The target is a DUF1330 domain-containing protein from Campylobacterales.

Target sequence: MEKYTVVIEGTFNDNKMQSEEFAQYSKRSNANGEAHGGIVKNKFMIEGNLTQSNTPHFVILIEFPSKDAAKKAFSSEEYLSIIYLRDIIFKDVKILLPK

Starting minibinder sequence: EEEEEEEEEEEELRRARRPVWELANKLVDRIRRRRARVLAASGGGSSLFARRELRRLRRQENSINEKVFFALTDGASAEEYRELYRVLQEIEAQ

Structure prediction before any mutation:
């Protein structure tokens, strides 16, 4: 089986990095990801952008056993149940599926 | 019962996180006030001393924010949050 890496880019709403909403989202999304075989490969807080385009606050790379596993992780009942937290925490978030 | 144990563990985590966030915010505020003073004293940060100090302050703020972000996204335990608090106290004492 061919491993598959998802790219997550996010920008926090004001004061939401230090929030119980983010603490709960992180806990539950981590557990859900692990249940689908996800392993965090890298996490970056973004210092700057060498162009003038929008800059996320962070980037996280998560490796899954397959593309299907990744898609299932982000469409599972557990993940769907925490989307309301995601909407509270993030001004912008992208869960990107590379080719 | 398992439900009561989970609630107690979550409350312990909340109690451990809150002081970390408060101290991190205090330190970041202190750094930002010093940044403002350096900029005011140097006419916008043009001197070698000012540029060096602004870089140091930026690195310190970034380090604090990174520690908080990783604690949350790694799912740090209450004890790990207490250790982070001690690390932040050491930074505060500098």
């Amino acid at each position: 089986m061919e491993k598959y890496t998802v790219v997550i880019e996010g920008t926090f709403n004001d004061n939401k990095m230090q929030s119980e909403e983010f603490a709960q989202y992180s806990k539950r999304s981590n557990a859900n990801g692990e249940a689908h075989g996800g392993i965090v490969k890298n996490k970056f807080m973004i210092e700057g952008n060498l162009t003038q385009s929008n800059t996320p606050h962070f980037v996280i790379l998560i490796e899954f056993p397959s593309k299907d596993a990744a898609k299932k992780a982000f469409s599972s009942e557990e993940y769907l149940s925490i989307i309301y937290l995601r909407d509270i925490i993030f001004k912008d978030v992208k869960i990107l599926l590379p080719k | 019962e398992e439900e009561e144990e989970e609630e107690e563990e979550e409350e312990e985590l909340r109690r451990a996180r809150r002081p970390v966030w408060e101290l991190a915010n205090k330190l970041v505020d202190r750094i930002r006030r010093r940044r403002a003073r350096v900029l005011a004293a140097s006419g916008g940060g043009s001197s070698l001393f000012a540029r060096r100090e602004l870089r140091r302050l930026r690195r310190q703020e970034n380090s604090i924010n990174e520690k908080v972000f990783f604690a949350l996204t790694d799912g740090a335990s209450a004890e790990e949050y207490r250790e982070l608090y001690r690390v932040l106290q050491e930074i505060e004492a500098q």

All structures and outcomes here come from computation, and none has been measured in the laboratory.

The first design takes the starting binder as its template and substitutes Val68→Ala, Phe69→Leu and Phe70→Leu in helix 2. Phe69 sits among the target's Phe12, Met17, Phe22, Met45 and Phe58, while Val68 touches target Met17 and Phe70 target Lys43. The design scores far below the template, and its position on the target becomes uncertain. Shrinking three neighbouring side chains probably leaves too little nonpolar surface to cover this hydrophobic patch.

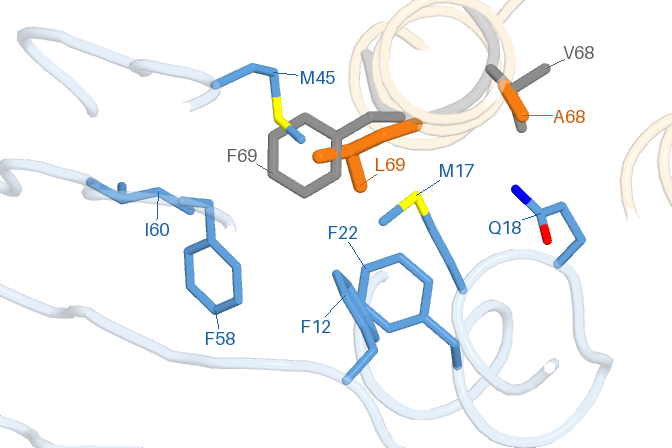
Phe69→Leu and Val68→Ala, with old side chains in gray, new ones in orange, and target residues including Phe12, Met17 and Phe22 in blue. Each close-up shows one of several predicted models, with close polar atoms joined by dashes; the discussion ignores those that don't recur across predictions.

Next come Trp21→Phe, Phe70→Ile and Asp74→Pro. Trp21, in helix 1, lies against the target's Gln18, Ser19 and Glu20; the other two meet target Lys43, Asp74 through a salt bridge. Together the substitutions are predicted to diminish binding sharply. Phe21 keeps the same partners, but Ile70 only grazes the lysine and Pro74 rests on target Asn30. The lost charge pair may be responsible, as may proline's poor fit in a helix.

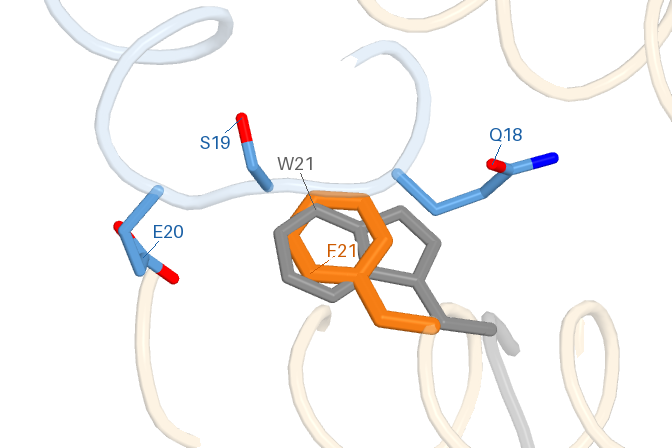
Trp21→Phe beside the target's Gln18, Ser19 and Glu20.

Phe69→Ala, Leu72→Phe and Asp74→Leu alter the ring in the hydrophobic patch, a leucine touching target Phe22 and Ala23, and the partner of target Lys43. The predicted effect is very harmful, and no reliable binding mode emerges. Alanine cannot fill the ring's space and leucine cannot pair with a charge, so two attachments are probably lost at once.

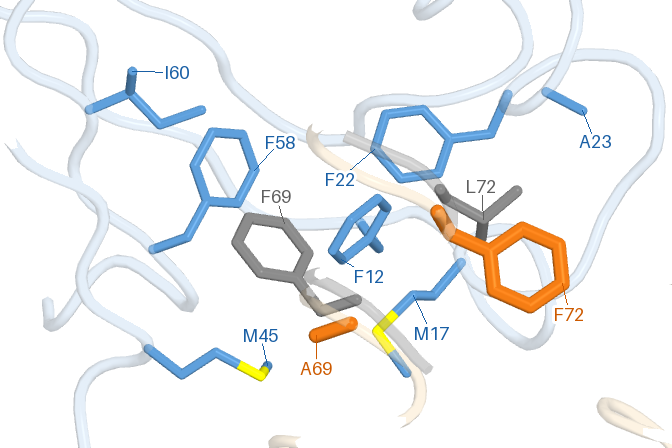
Phe69→Ala and Leu72→Phe, overlaid on the template's pose, near target Phe12, Phe22 and Ala23.

Another design combines Glu5→Pro, Glu66→Ser and Leu72→Tyr. Glu5 has no lasting partner, Glu66 leans on target Met45, and Leu72 on target Phe22 and Ala23. It scores far below the template. Tyr72 also reaches target Gln18, but Ser66 hardly meets the methionine, and the hydrogen bond to Gln18 passes from binder Asn25 to binder Asn65. That rearrangement, or a proline in helix 1, could account for the loss.

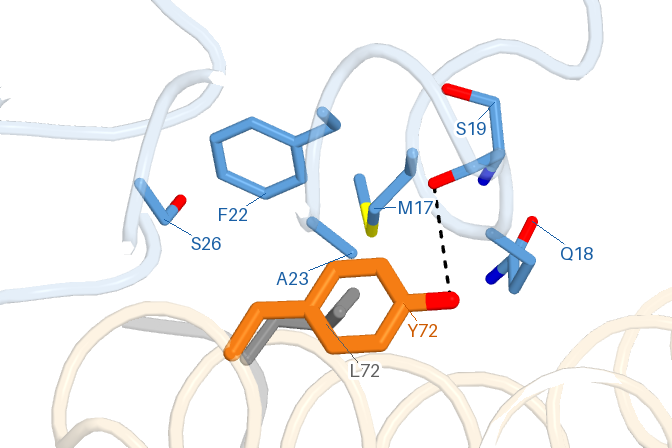
Leu72→Tyr among the target's Gln18, Phe22 and Ala23.

Trp21→Ile, Asn65→Gln and Leu72→Phe follow. Trp21 spans target Gln18 to Glu20, Asn65 just brushes target Met17 and Met45, and Leu72 touches target Phe22 and Ala23. This combination is predicted to boost binding and becomes the template. Ile21 contacts target Ser19 and Glu20, the longer Gln65 settles against Met17, and Phe72 adds Gln18 to the leucine's partners. Binder Asn25 gains a hydrogen bond to the Gln18 backbone, and binder Arg32 one to target Asn15. Redistributing bulk seems to improve the fit around this target loop, though no substitution can be credited alone.

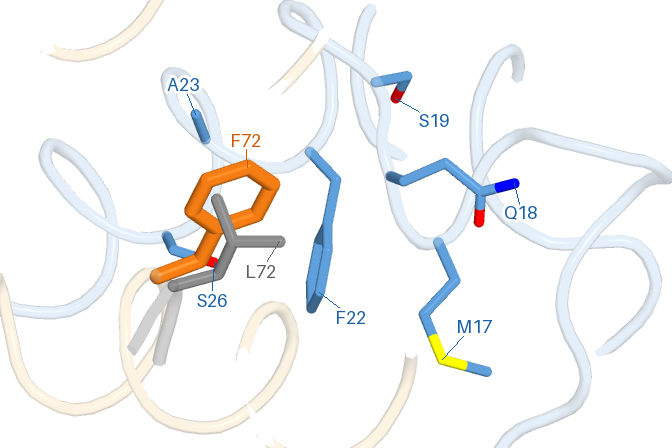
Leu72→Phe among the target's Gln18, Phe22 and Ala23.

The new template receives Arg32→Phe, Phe69→Leu and Asp74→Asn. Arg32 forms a salt bridge with target Asp14 and a hydrogen bond with target Asn15, Phe69 fills the hydrophobic patch, and Asp74 pairs with target Lys43. Predicted binding falls steeply, and the binder cannot be placed with confidence. Removing two paired charges along with the central ring is the likely cause.

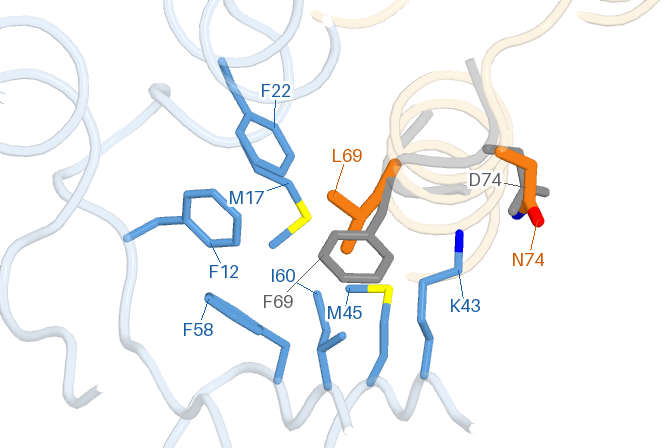
Phe69→Leu and Asp74→Asn, overlaid on the template's pose, near target Phe22, Lys43 and Met45.

In Leu13→Ile, Gln65→Tyr and Phe72→Asp, the old residues respectively graze target Lys27, touch target Met17, and cover target Gln18, Phe22 and Ala23. The result scores far below the template. Ile13 and Tyr65 keep their partners, but Asp72 loses Gln18, and binder Asn25 loses its backbone hydrogen bond there. A carboxylate beside the nonpolar Phe22 and Ala23 probably sheds water without finding a compensating charge.

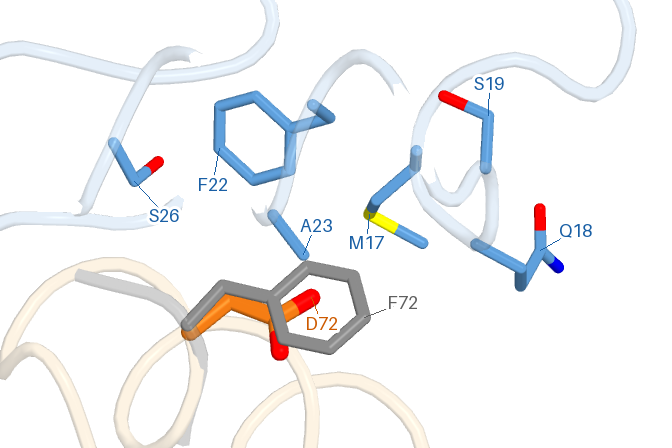
Phe72→Asp near the target's Gln18, Phe22 and Ala23.

Arg14→Lys, Glu66→Gln and Phe72→Tyr replace an arginine skimming target Glu20 and Gln24, a glutamate on target Met45, and the ring beside target Phe22. They are predicted to be very harmful. Lys14 remains peripheral and Gln66 still meets the methionine. Tyr72 keeps the ring's contacts and hydrogen-bonds to the backbone of target Ser19, yet binder Asn25 loses its packing and backbone bond with target Gln18. Accommodating the hydroxyl may disturb this loop, so an added hydrogen bond need not be a net gain.

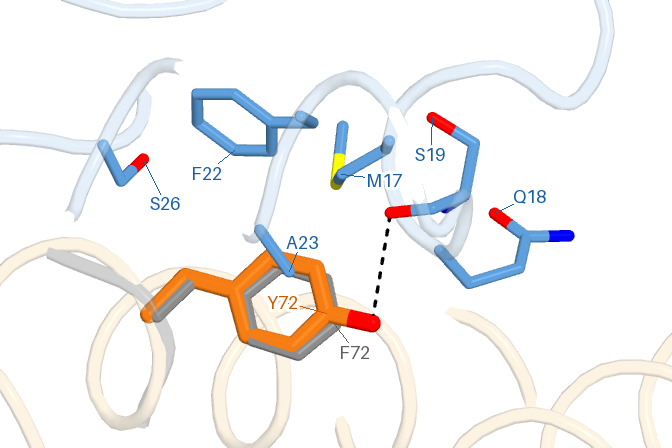
Phe72→Tyr beside the target's Gln18, Ser19 and Phe22.

The next design carries Arg14→Val, Glu66→Ser and Glu90→Ala. Arg14 lies at the fringe of target Glu20 and Gln24, Glu66 touches target Met45, and Glu90, in helix 3, has no stable contact. The design scores level with the template, which is retained. Val14 stays marginal and Ser66 nearly loses the methionine, suggesting that none of the three original side chains is essential.

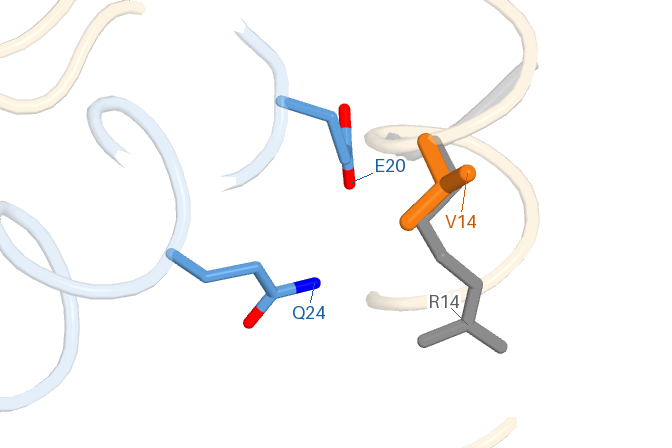
Arg14→Val near the target's Glu20 and Gln24.

Arg32→Gln, Glu66→Phe and Thr73→Leu come next. Arg32 engages target Asp14 and Asn15, and Glu66 target Met45. Thr73 touches target Phe22 and Lys43, hydrogen-bonding to the lysine through both side chain and backbone, and to target Asn30 through its backbone. The set is predicted to diminish binding. Phe66 keeps Met45, and Gln32 keeps Asn15 but lacks the salt bridge. Leu73 reaches target Ile60 while losing both bonds to Lys43, so extra nonpolar contact apparently fails to repay the polar losses.

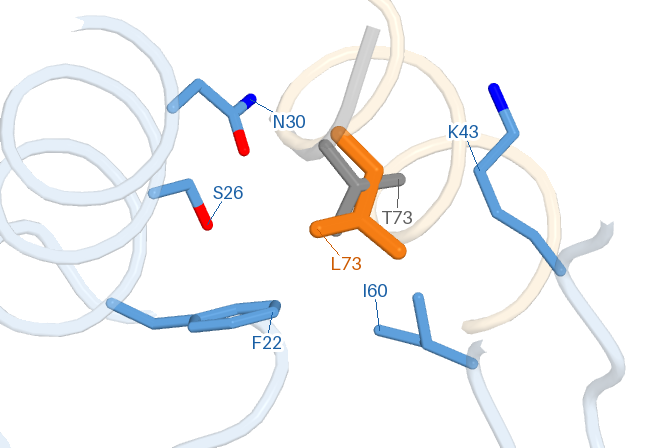
Thr73→Leu among the target's Phe22, Asn30, Lys43 and Ile60.

Glu12→Leu, Arg14→Val and Phe72→Leu change a residue with no steady partner, the peripheral arginine, and the ring on target Gln18, Phe22 and Ala23. This design scores below the template. Leu12 and Val14 make no lasting contact, Leu72 falls short of Gln18, and binder Arg32 loses its bond to target Asn15. The smaller side chain at 72 is the likeliest cause, since it offers the target loop less support.

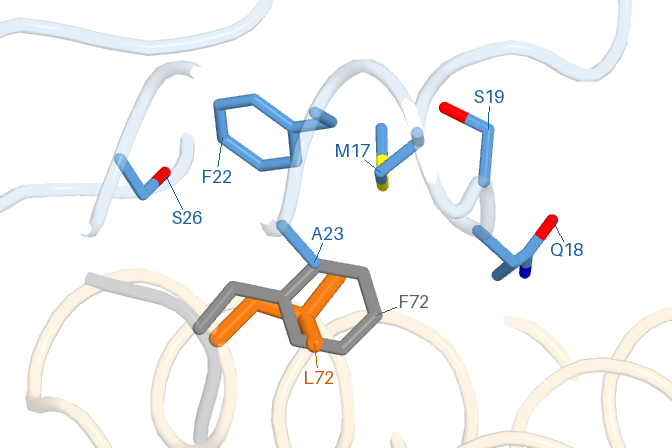
Phe72→Leu near the target's Gln18, Phe22 and Ala23.

Arg17→Met is joined by Phe69→Ala and Phe72→Trp. Arg17 forms a salt bridge with target Glu20 and lies against target Ala23, while both phenylalanines touch target Phe22. A large loss of binding is predicted. Binder Met17 keeps only Ala23, Ala69 retains only the target's Met17, and Trp72 misses target Gln18. Although binder Arg18 takes over the salt bridge, neither this nor a larger neighbouring ring seems to compensate for the vacated hydrophobic patch.

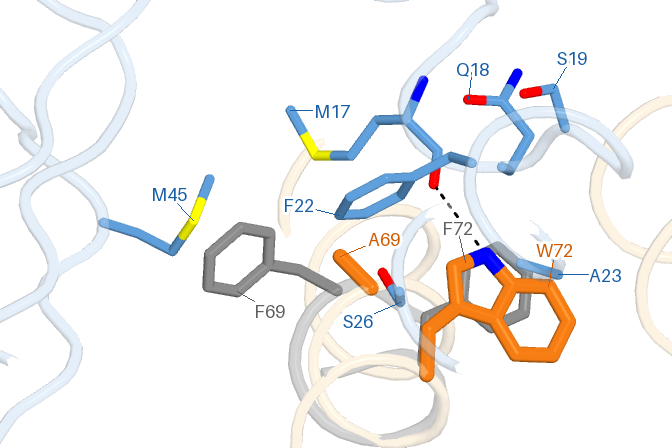
Phe72→Trp and Phe69→Ala near the target's Met17, Phe22, Ala23 and Met45.

With Ile21→Ser, Ala24→Ser and Thr73→Ala, the affected residues respectively touch target Ser19 and Glu20, skim target Gln18, and bond to target Asn30 and Lys43. The substitutions are predicted to be harmful. Ser24 stays marginal, and Ser21 bonds to the Gln18 backbone as binder Asn25 loses that interaction. Ala73 preserves its backbone bonds but has no hydroxyl for Lys43. Both that loss and the reduced packing on Ser19 and Glu20 may contribute.

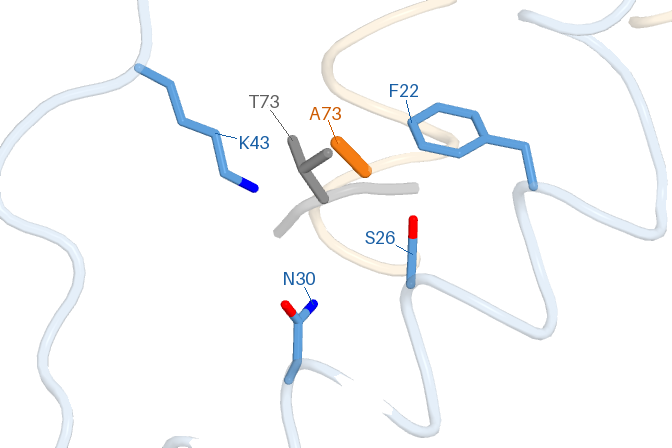
Thr73→Ala beside the target's Phe22, Ser26, Asn30 and Lys43.

Val68→Leu, Phe69→Val and Phe72→Thr all lie in helix 2, where Val68 now touches target Gln18 and the two rings share target Phe22. The design falls far below the template, with no dependable docked arrangement. Short, β-branched valine and threonine probably cannot replace the aromatic surface, and both are less inclined to form helices.

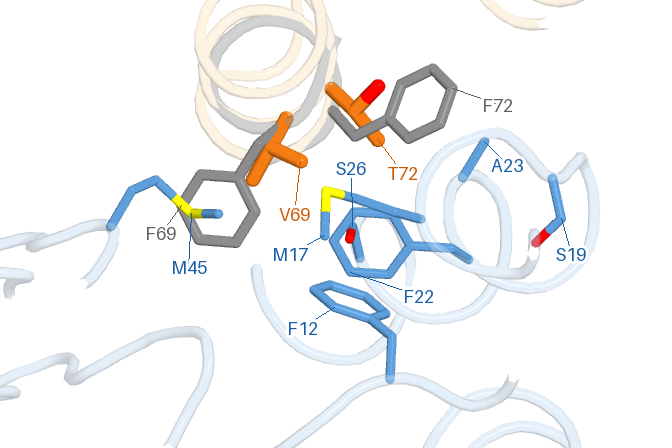
Phe69→Val and Phe72→Thr near the target's Phe12, Met17, Phe22 and Met45.

Glu1→Ser, Arg14→Val and Tyr85→Ala affect the N-terminus, helix 1 and helix 3. Only Arg14 approaches the target, lightly touching its Glu20 and Gln24. The design scores above the template and replaces it, carrying all three substitutions forward. Val14 is just as peripheral, and Ser1 and Ala85 have no steady partners, so the contacts do not explain the gain.

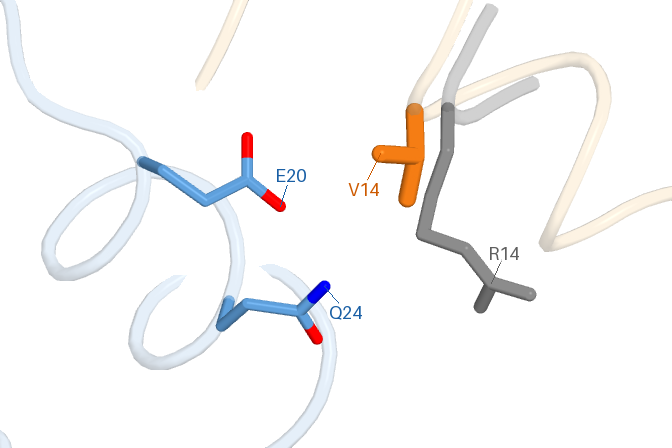
Arg14→Val beside the target's Glu20 and Gln24.

Val14→Tyr, Arg17→His and Asn25→Tyr are then made along helix 1. Val14 skims target Glu20, Arg17 pairs with its charge, and Asn25 hydrogen-bonds to both the backbone and side chain of target Gln18. Binding is predicted to diminish. Tyr14 and His17 both touch Glu20, but a hydrogen bond replaces the salt bridge. Tyr25 spreads over target Asn15, Gln18 and Ser19, bonding to the Asn15 backbone instead. Broader contact seems a poor exchange for well-matched polar pairs.

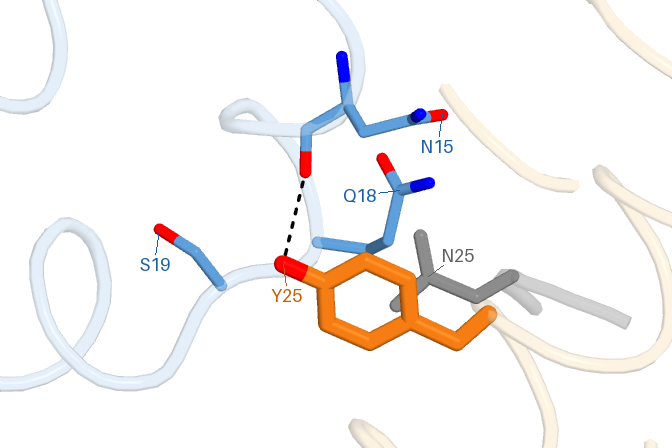
Asn25→Tyr against the target's Asn15, Gln18 and Ser19.

Glu66→Arg, Phe72→Leu and Asp74→Glu replace the neighbour of target Met45, the ring reaching target Gln18, Phe22 and Ala23, and the partner of target Lys43. The combination scores below the template. Glu74 preserves the salt bridge, but Arg66 scarcely meets Met45, Leu72 holds only Phe22, and binder Asn25 loosens its hold on Gln18. Leucine again appears too small, though the other substitutions may contribute.

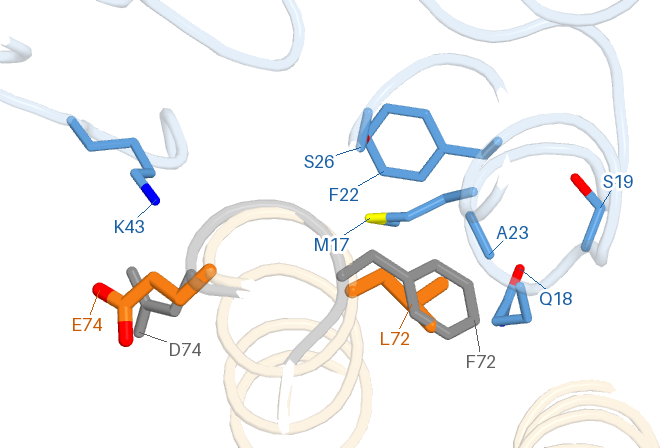
Phe72→Leu and Asp74→Glu near the target's Phe22, Ala23 and Lys43.

Arg17→Lys, Phe69→Ala and Phe72→Tyr alter the partner of target Glu20 and both rings around target Phe22. This design is predicted to be severely harmful to binding, and its placement is unresolved. Lysine conserves the charge, so suspicion falls mainly on the missing ring at 69, perhaps compounded by the hydroxyl at 72.

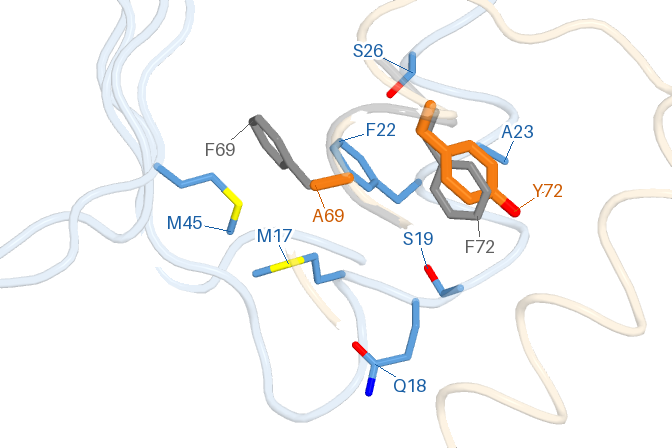
Phe72→Tyr and Phe69→Ala, overlaid on the template's pose, near target Met17, Phe22 and Met45.

In Glu10→Trp, Val14→Thr and Thr73→Leu, the glutamate hydrogen-bonds to target Gln24 and pairs with target Lys27, the valine is peripheral, and Thr73 bonds to target Asn30 and Lys43. The design scores below the template. Trp10 lies against the same partners without the polar bonds, Thr14 remains marginal, and Leu73 again trades its Lys43 hydrogen bonds for contact with target Ile60. Losing polar interactions at either site could explain the decline.

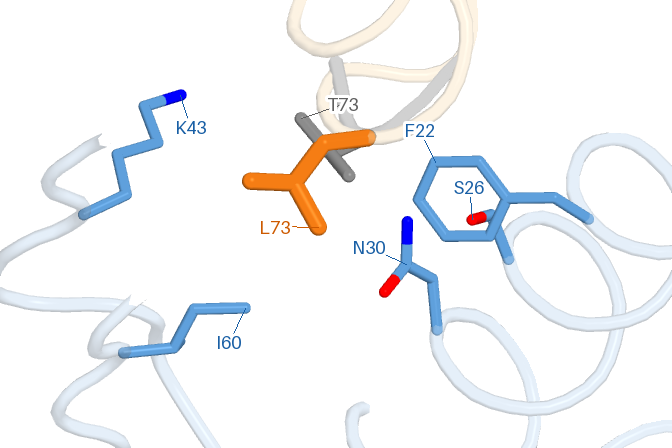
Thr73→Leu beside the target's Asn30, Lys43 and Ile60.

The best design overall carries Glu1→Ser, Arg14→Val, Trp21→Ile, Asn65→Gln, Leu72→Phe and Tyr85→Ala. It scores far above the starting binder, and its interface is predicted with confidence.

Final sequence: SEEEEEEEEEEELVRARRPVIELANKLVDRIRRRRARVLAASGGGSSLFARRELRRLRRQENSIQEKVFFAFTDGASAEEYRELARVLQEIEAQ

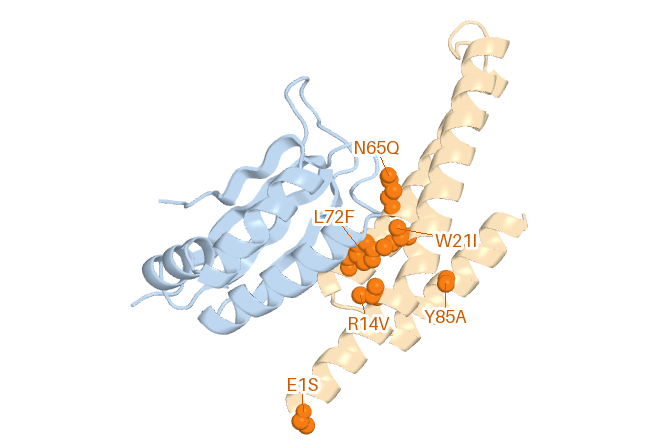
The final complex, with the target in pale blue, the binder in pale orange, and side chains that differ from the start as orange spheres.

For this target, the predictions favor an aromatic core on binder helix 2. Phe69 occupies the patch formed by target Phe12, Met17, Phe22, Met45 and Phe58, and every design that shrinks it scores far lower. Phe72 spans target Gln18, Phe22 and Ala23, where a plain phenyl ring appears preferable to leucine, tyrosine, tryptophan or a small polar residue. Binder Ile21 and Gln65 accompany it against the target loop, and binder Phe70 covers target Lys43 and Met45.

Around the core, the predictions favor matched polar groups: an acid at binder position 10 for target Lys27, arginine at 17 for target Glu20, asparagine at 25 for target Gln18, arginine at 32 for target Asn15, and threonine at 73 with an acid at 74 for target Lys43. Binder positions 14 and 66 appear to tolerate smaller side chains. Because substitutions come in groups, these preferences remain inferences, but they argue against hollowing out the core, exchanging polar pairs for nonpolar bulk, or disturbing the hold of binder Asn25 on target Gln18.